# Fitting a nanobody to a bacterial cyclophilin-like domain

A protein surface that mixes nonpolar, aromatic and charged side chains poses a chemical problem: a binder must displace water from it while compensating the polar groups it buries. Our target, a bacterial cyclophilin-like domain-containing protein, presents such a surface to a nanobody.

Target sequence: MKKMKITANDRHFTANLEENATTAALLSQLPLTLPMLNLYNRELTYRFQQALPANEAHTTGYAVGDIAYWTPRHSLVIFYEQTGEVISNLQKIGHINAGDLKQFRSSRNIKMQFEED

Starting nanobody: EVQLVESGGGVVQPGGSLRLSCAASGFTFKDDLMYWYRQAAGIERELIASIIDERDIYYVKSVKGRFTISRDNSENTMYLQMNSLRAEDTGLYYCAKDKFFDTEFGDYPADDFLYWGQGTLVTVSS

Co-folded model of the target and the binder:
């Protein structure tokens, strides 16, 4: 199982990654430093200019800690809160299994570093 | 160059209404994600509404049911209709747009992820 290390404001997170075309494309671009918008008291998001491949996108909900690719706007999304909206066309990338996600509730945008672990 | 210009702020009594406008230029406005933020004195800017199109709209809980965001793509203008205004709605209102496509992939300014207008002041007082 592949893992990804995420660093934000000197805090460290680890995610387990799904094996799919989207994660393979993301990993091929690592390391990345991305300006993540903090939106909706729910998510951190970055919109890629070029689409990533995504052939398993679903409308099945999300959980706190999920990392997903939202196909309509080429967006990498990290969910830190469950607010109950149903979001269509989410390709699961992985899930954060270590780190304190509650600190993202501050509504601040944040620069995040992504590295293969 | 991206430019965002807010207008329509003013002084209004509690329970009153105002309509804000955000004139946009320097990018492809149609169906691009746009935001309204507000800032009360001594507080960080707060996201209050966002819009892609009429089906993809967000409101923060404190304004949901009272404020309506909309856009007119032919006029490159976003609007915020504010009804049932309360004293706690007093503040400087900004429109904003993300910078995701203005820099090379992976090379972004450290602290400035949004373009901002200059703001328009809304004062709710009796």

All structures and outcomes here are computed predictions, and real binding may differ. Numbering runs sequentially along each chain, without an antibody scheme, and residues belong to the nanobody unless assigned to the target. We compare each mutant with the working design, the best so far.

## 1. I52L/Y108L

We begin with substitutions in CDR2 and CDR3. The starting nanobody has no reliable placement on the target, so the old contacts are unknown. The mutant scores above it and becomes the working design. L52 rests against target W70 and R73, while the L108 backbone hydrogen-bonds to target K111. We cannot credit either substitution alone.

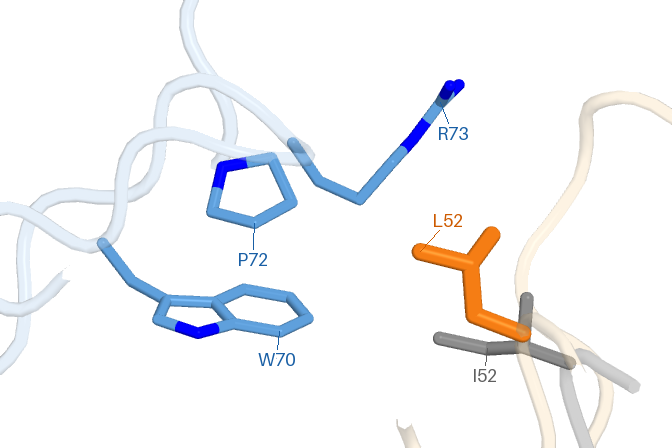
I52L beside target W70, P72 and R73, with the old side chain gray, the new one orange and target residues blue. Only one of the repeated predictions is pictured each time, with dashes for its possible hydrogen bonds; the description keeps to bonds found in a majority of the models.

## 2. Y35M

In CDR1, Y35 lies against target L39. Methionine is expected to hurt, so tyrosine stays. M35 only grazes that leucine, and S50 loses its contact with target Y40. A flexible chain probably fills this space less well than a ring.

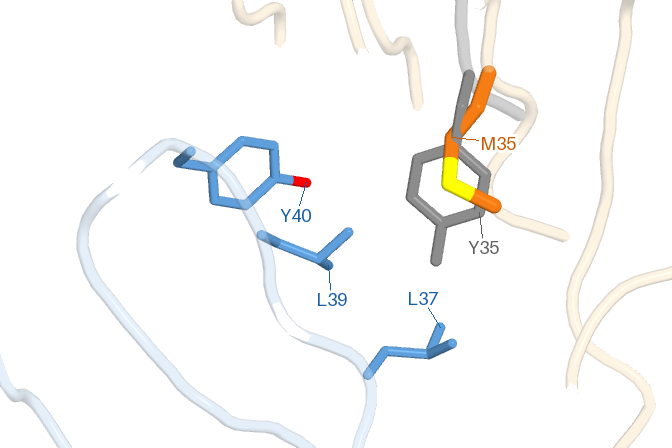
Y35M near target L37, L39 and Y40.

## 3. F100E

F100, in CDR3, nestles among target P35, L37, Y46 and R47. With glutamate, predicted binding is reduced, and the nanobody can no longer be placed confidently. Despite the nearby arginine, a carboxylate seems a poor replacement for a ring on this largely nonpolar patch.

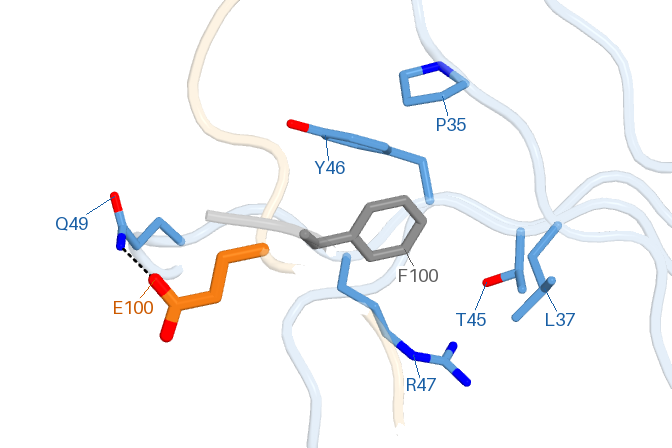
F100E with target P35, L37, Y46 and R47.

## 4. F100Q/F105Y

Now F100 becomes glutamine, while CDR3's F105, which touches target P35 and Y46, gains a hydroxyl. The pair scores below the working design and has no dependable pose. Losing the F100 ring is a plausible cause, though this mutant cannot separate the substitutions.

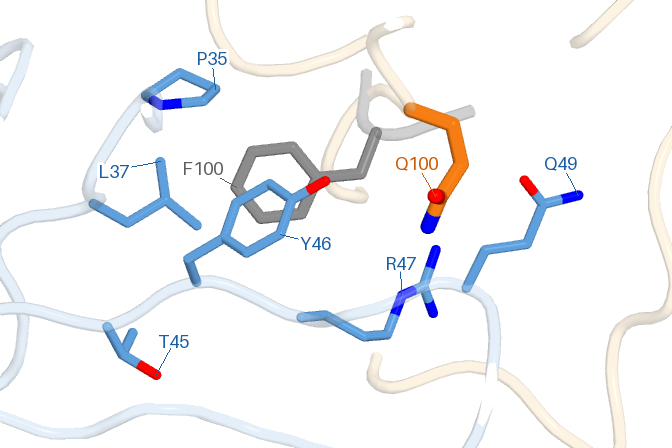
F100Q with target P35, L37, Y46 and R47.

## 5. F101G

The neighboring ring, F101, contacts target R47, F48 and Q49. Removing it brings a predicted gain, which we carry forward. Glycine merely brushes target Q49, and D56 gains a hydrogen bond to target S88. Meanwhile E44 loses a salt bridge to target R108, and L47 leaves target L39. Less bulk may let the nanobody settle differently.

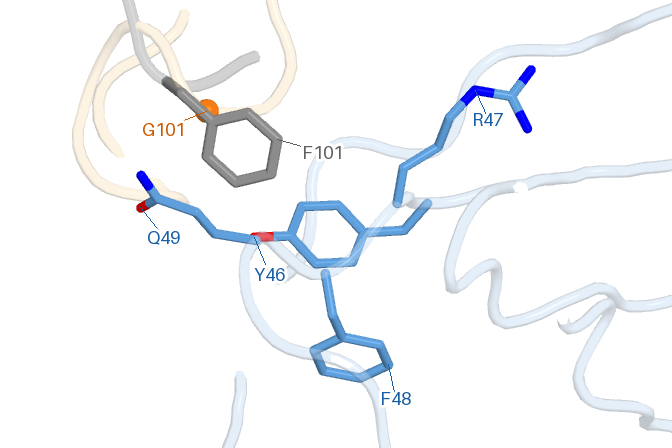
F101G alongside target R47, F48 and Q49.

## 6. L52E

Back in CDR2, L52 leans on target W70 and R73. Glutamate is predicted to be harmful. It keeps the tryptophan contact and forms a salt bridge with the arginine, but D32 loses its own bridge there, and Y35 loses a hydrogen bond to target R47. The new charge pair apparently just displaces an existing one.

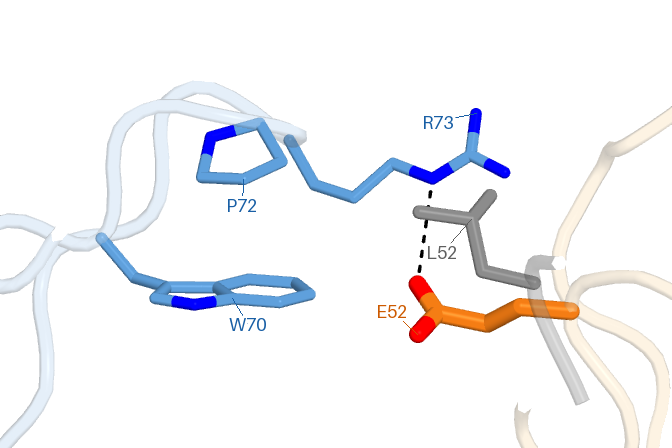
L52E beside target W70, P72 and R73.

## 7. F113R

F113, late in CDR3, covers target P35, M36, L37 and N109. Arginine produces a large predicted loss and leaves the binding geometry uncertain. This mostly nonpolar patch probably offers little compensation for burying a charge.

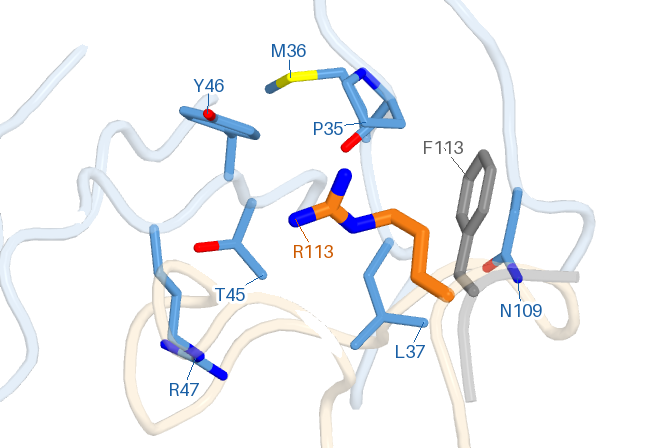
F113R laid onto the earlier design's pose, near target P35, M36, L37 and N109.

## 8. F105Y

Here F105, currently against target L32, L34 and Y46, becomes tyrosine on its own. Predicted binding is improved, and Y105 joins the working design. Of those contacts it retains only target Y46, while D56 gains a hydrogen bond to the backbone of target S88. The local contacts do not explain the gain, but the result points toward F100Q as the liability in mutant 4.

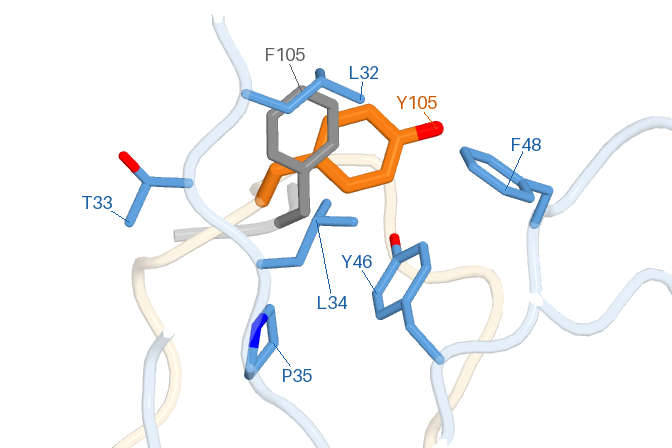
F105Y among target L32, L34, Y46 and F48.

## 9. L52V

L52, now spanning target W70, P72 and R73, is shortened to valine. The mutant scores far below the working design. V52 reaches only the arginine, and the interface shifts, bringing K97 close to the like charge of target R47. Being nonpolar seems insufficient without leucine's reach.

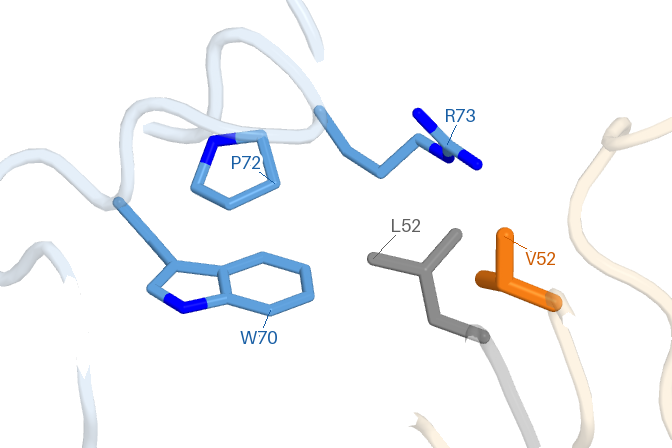
L52V beside target W70, P72 and R73.

## 10. L52N

Asparagine offers that same patch a leucine-like outline with a polar tip. It is expected to hurt badly, and no convincing complex emerges. Shape alone appears insufficient too, perhaps because an amide is costly to strip of water.

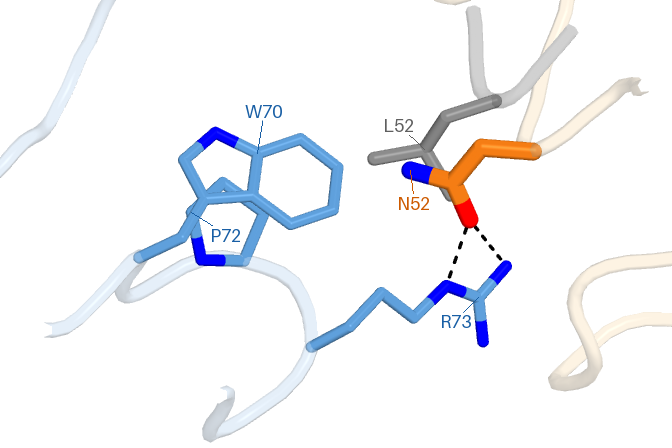
L52N beside target W70, P72 and R73.

## 11. G106A

G106 in CDR3 makes only glancing contact with target K111. Adding a methyl group reduces predicted binding. Alanine skims target P35, Y46 and K111, and D56 loses its bond to the backbone of target S88. The loop may need glycine's conformational freedom, though the contacts cannot establish that.

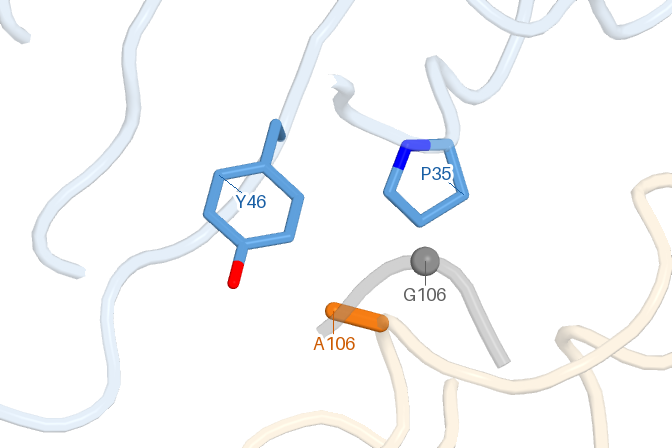
G106A near target P35 and Y46, with the old binder laid onto the new pose.

## 12. D32A

D32 in CDR1 forms a salt bridge with target R73. Alanine is predicted to be very harmful. It hardly reaches the arginine, and D56 again loses its bond to the target backbone. The missing charge pair is the likeliest cause.

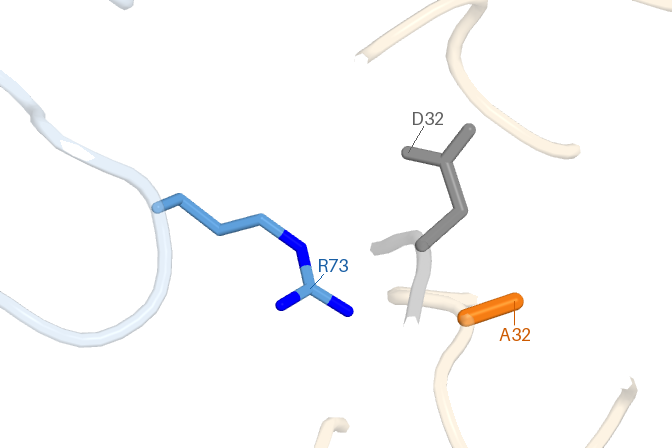
D32A facing target R73.

## 13. L114F

At the end of CDR3, L114 sits at the fringe of target L37. Phenylalanine gives a large predicted gain, and we keep it. The ring lies against that leucine. Y105 also rearranges, trading its packing on target Y46 for a backbone hydrogen bond there, contact with target L32 and a hydrogen bond to target Q29. Filling the gap may seat the whole loop better.

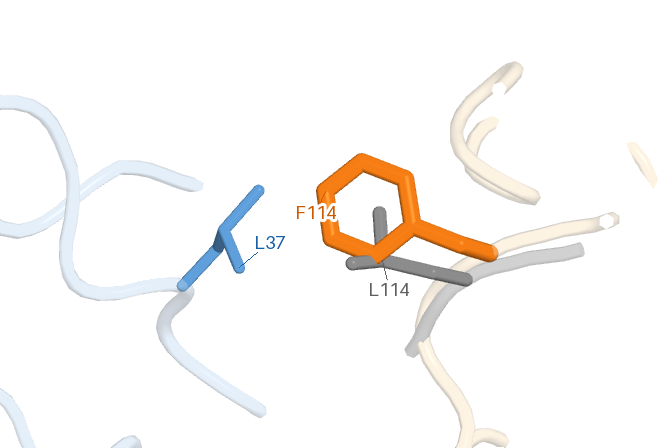
L114F next to target L37.

## 14. L52D

L52 still covers target W70, P72 and R73 when aspartate replaces it. Predicted binding is sharply reduced. D52 pairs with the arginine, but the packing disappears, along with D32's salt bridge and Y35's bond to target R47. Like glutamate, it seems to compete with D32, and it also gives up the tryptophan.

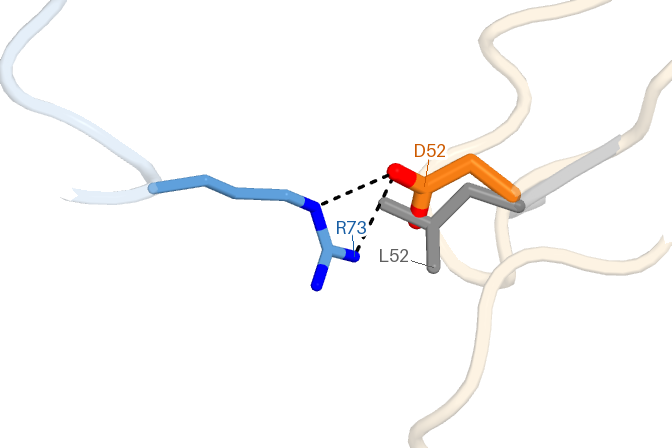
L52D near target R73, with the old binder laid onto the new pose.

## 15. G101S/L108M

Within CDR3, the G101 backbone hydrogen-bonds to target Q49, and L108 touches target P35. With serine and methionine, predicted binding is essentially unchanged, so the working design stands. Both contacts survive, although Y105 exchanges its bond to target Q29 for packing on target Y46. These positions appear to tolerate modest changes, at least together.

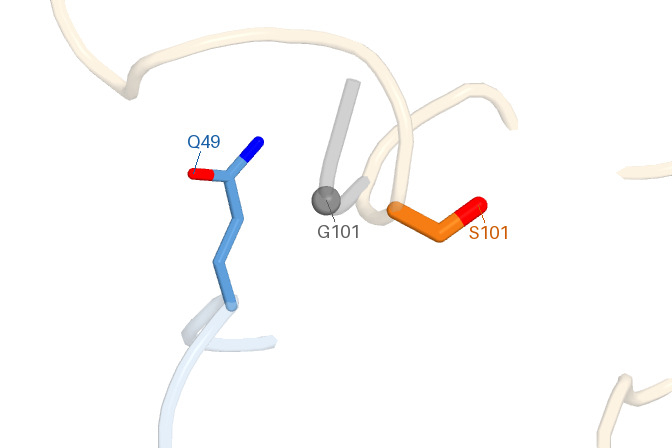
G101S next to target Q49.

## 16. L52I/F100D

This pair alters L52, on target W70, P72 and R73, and F100, on target L37, Y46 and R47. It scores far below the working design, with no trustworthy placement. Either substitution could be responsible: isoleucine branches differently from leucine, and aspartate again puts a charge where the ring was.

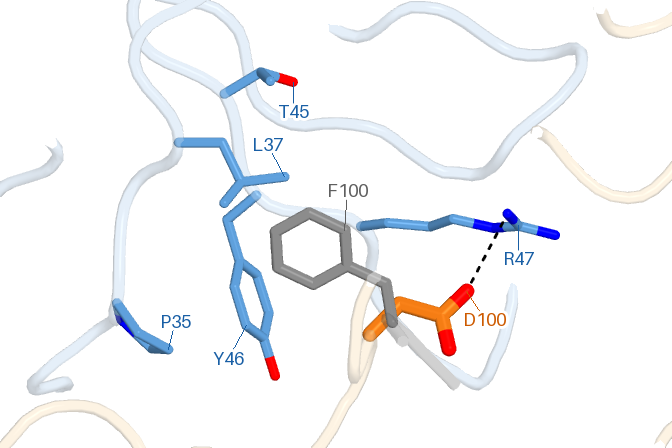
F100D with target L37, Y46 and R47.

## 17. L33D

L33 in CDR1 rests on target W70. Aspartate brings a large predicted loss. It forms salt bridges with target R47 and R73, but the tryptophan contact goes, as do Y105's contacts with target Q29, L32 and Y46. Extra charge pairs apparently cannot repay the lost packing and the disturbance to CDR3.

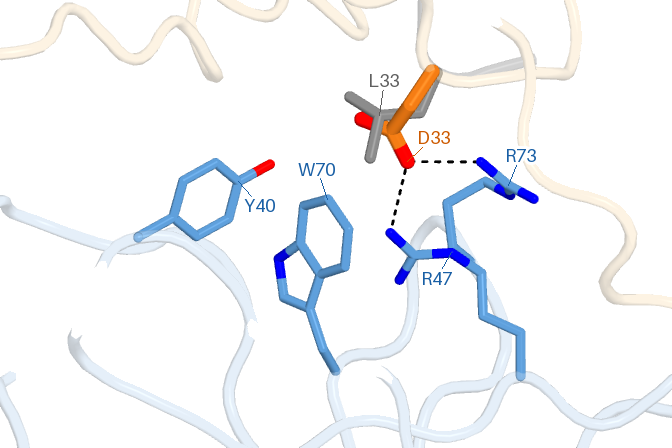
L33D amid target Y40, R47, W70 and R73.

## What this target wants

The best design is mutant 13, which carries I52L/F101G/F105Y/Y108L/L114F. It scores far above the start and has a confidently predicted interface.

Final nanobody: EVQLVESGGGVVQPGGSLRLSCAASGFTFKDDLMYWYRQAAGIERELIASILDERDIYYVKSVKGRFTISRDNSENTMYLQMNSLRAEDTGLYYCAKDKFGDTEYGDLPADDFFYWGQGTLVTVSS

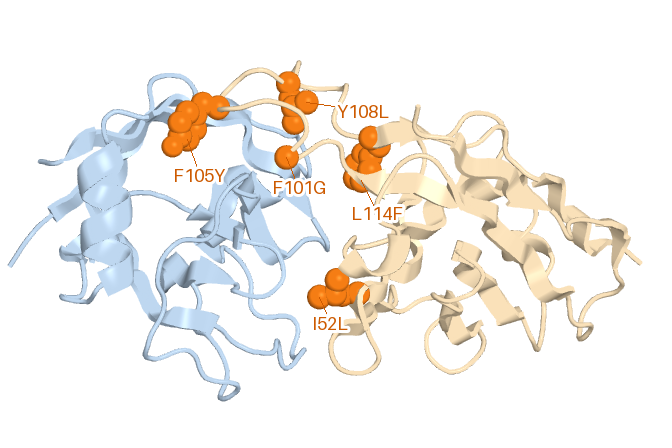
The final complex, with the target pale blue, the binder pale orange and side chains that differ from the start as orange spheres.

The predictions favor aromatic rings at 100, 113 and 114, gathered around target L37, and tyrosine at 105, reaching target Q29 and L32. They prefer small residues at 101 and glycine at 106, while 108 appears to accept leucine or methionine against target P35.

Around target W70, they favor leucines at 33 and 52. The adjacent arginines already have partners: D32 pairs with target R73, and D98, never varied here, with target R47 and R73. Y35 adds a ring against target L39 and a hydrogen bond to target R47.

The changes to avoid, by these predictions, are removing the charge at 32, shortening L52, and putting polar or charged side chains in place of the nonpolar ones at 33, 52, 100 or 113, even when a new salt bridge is within reach.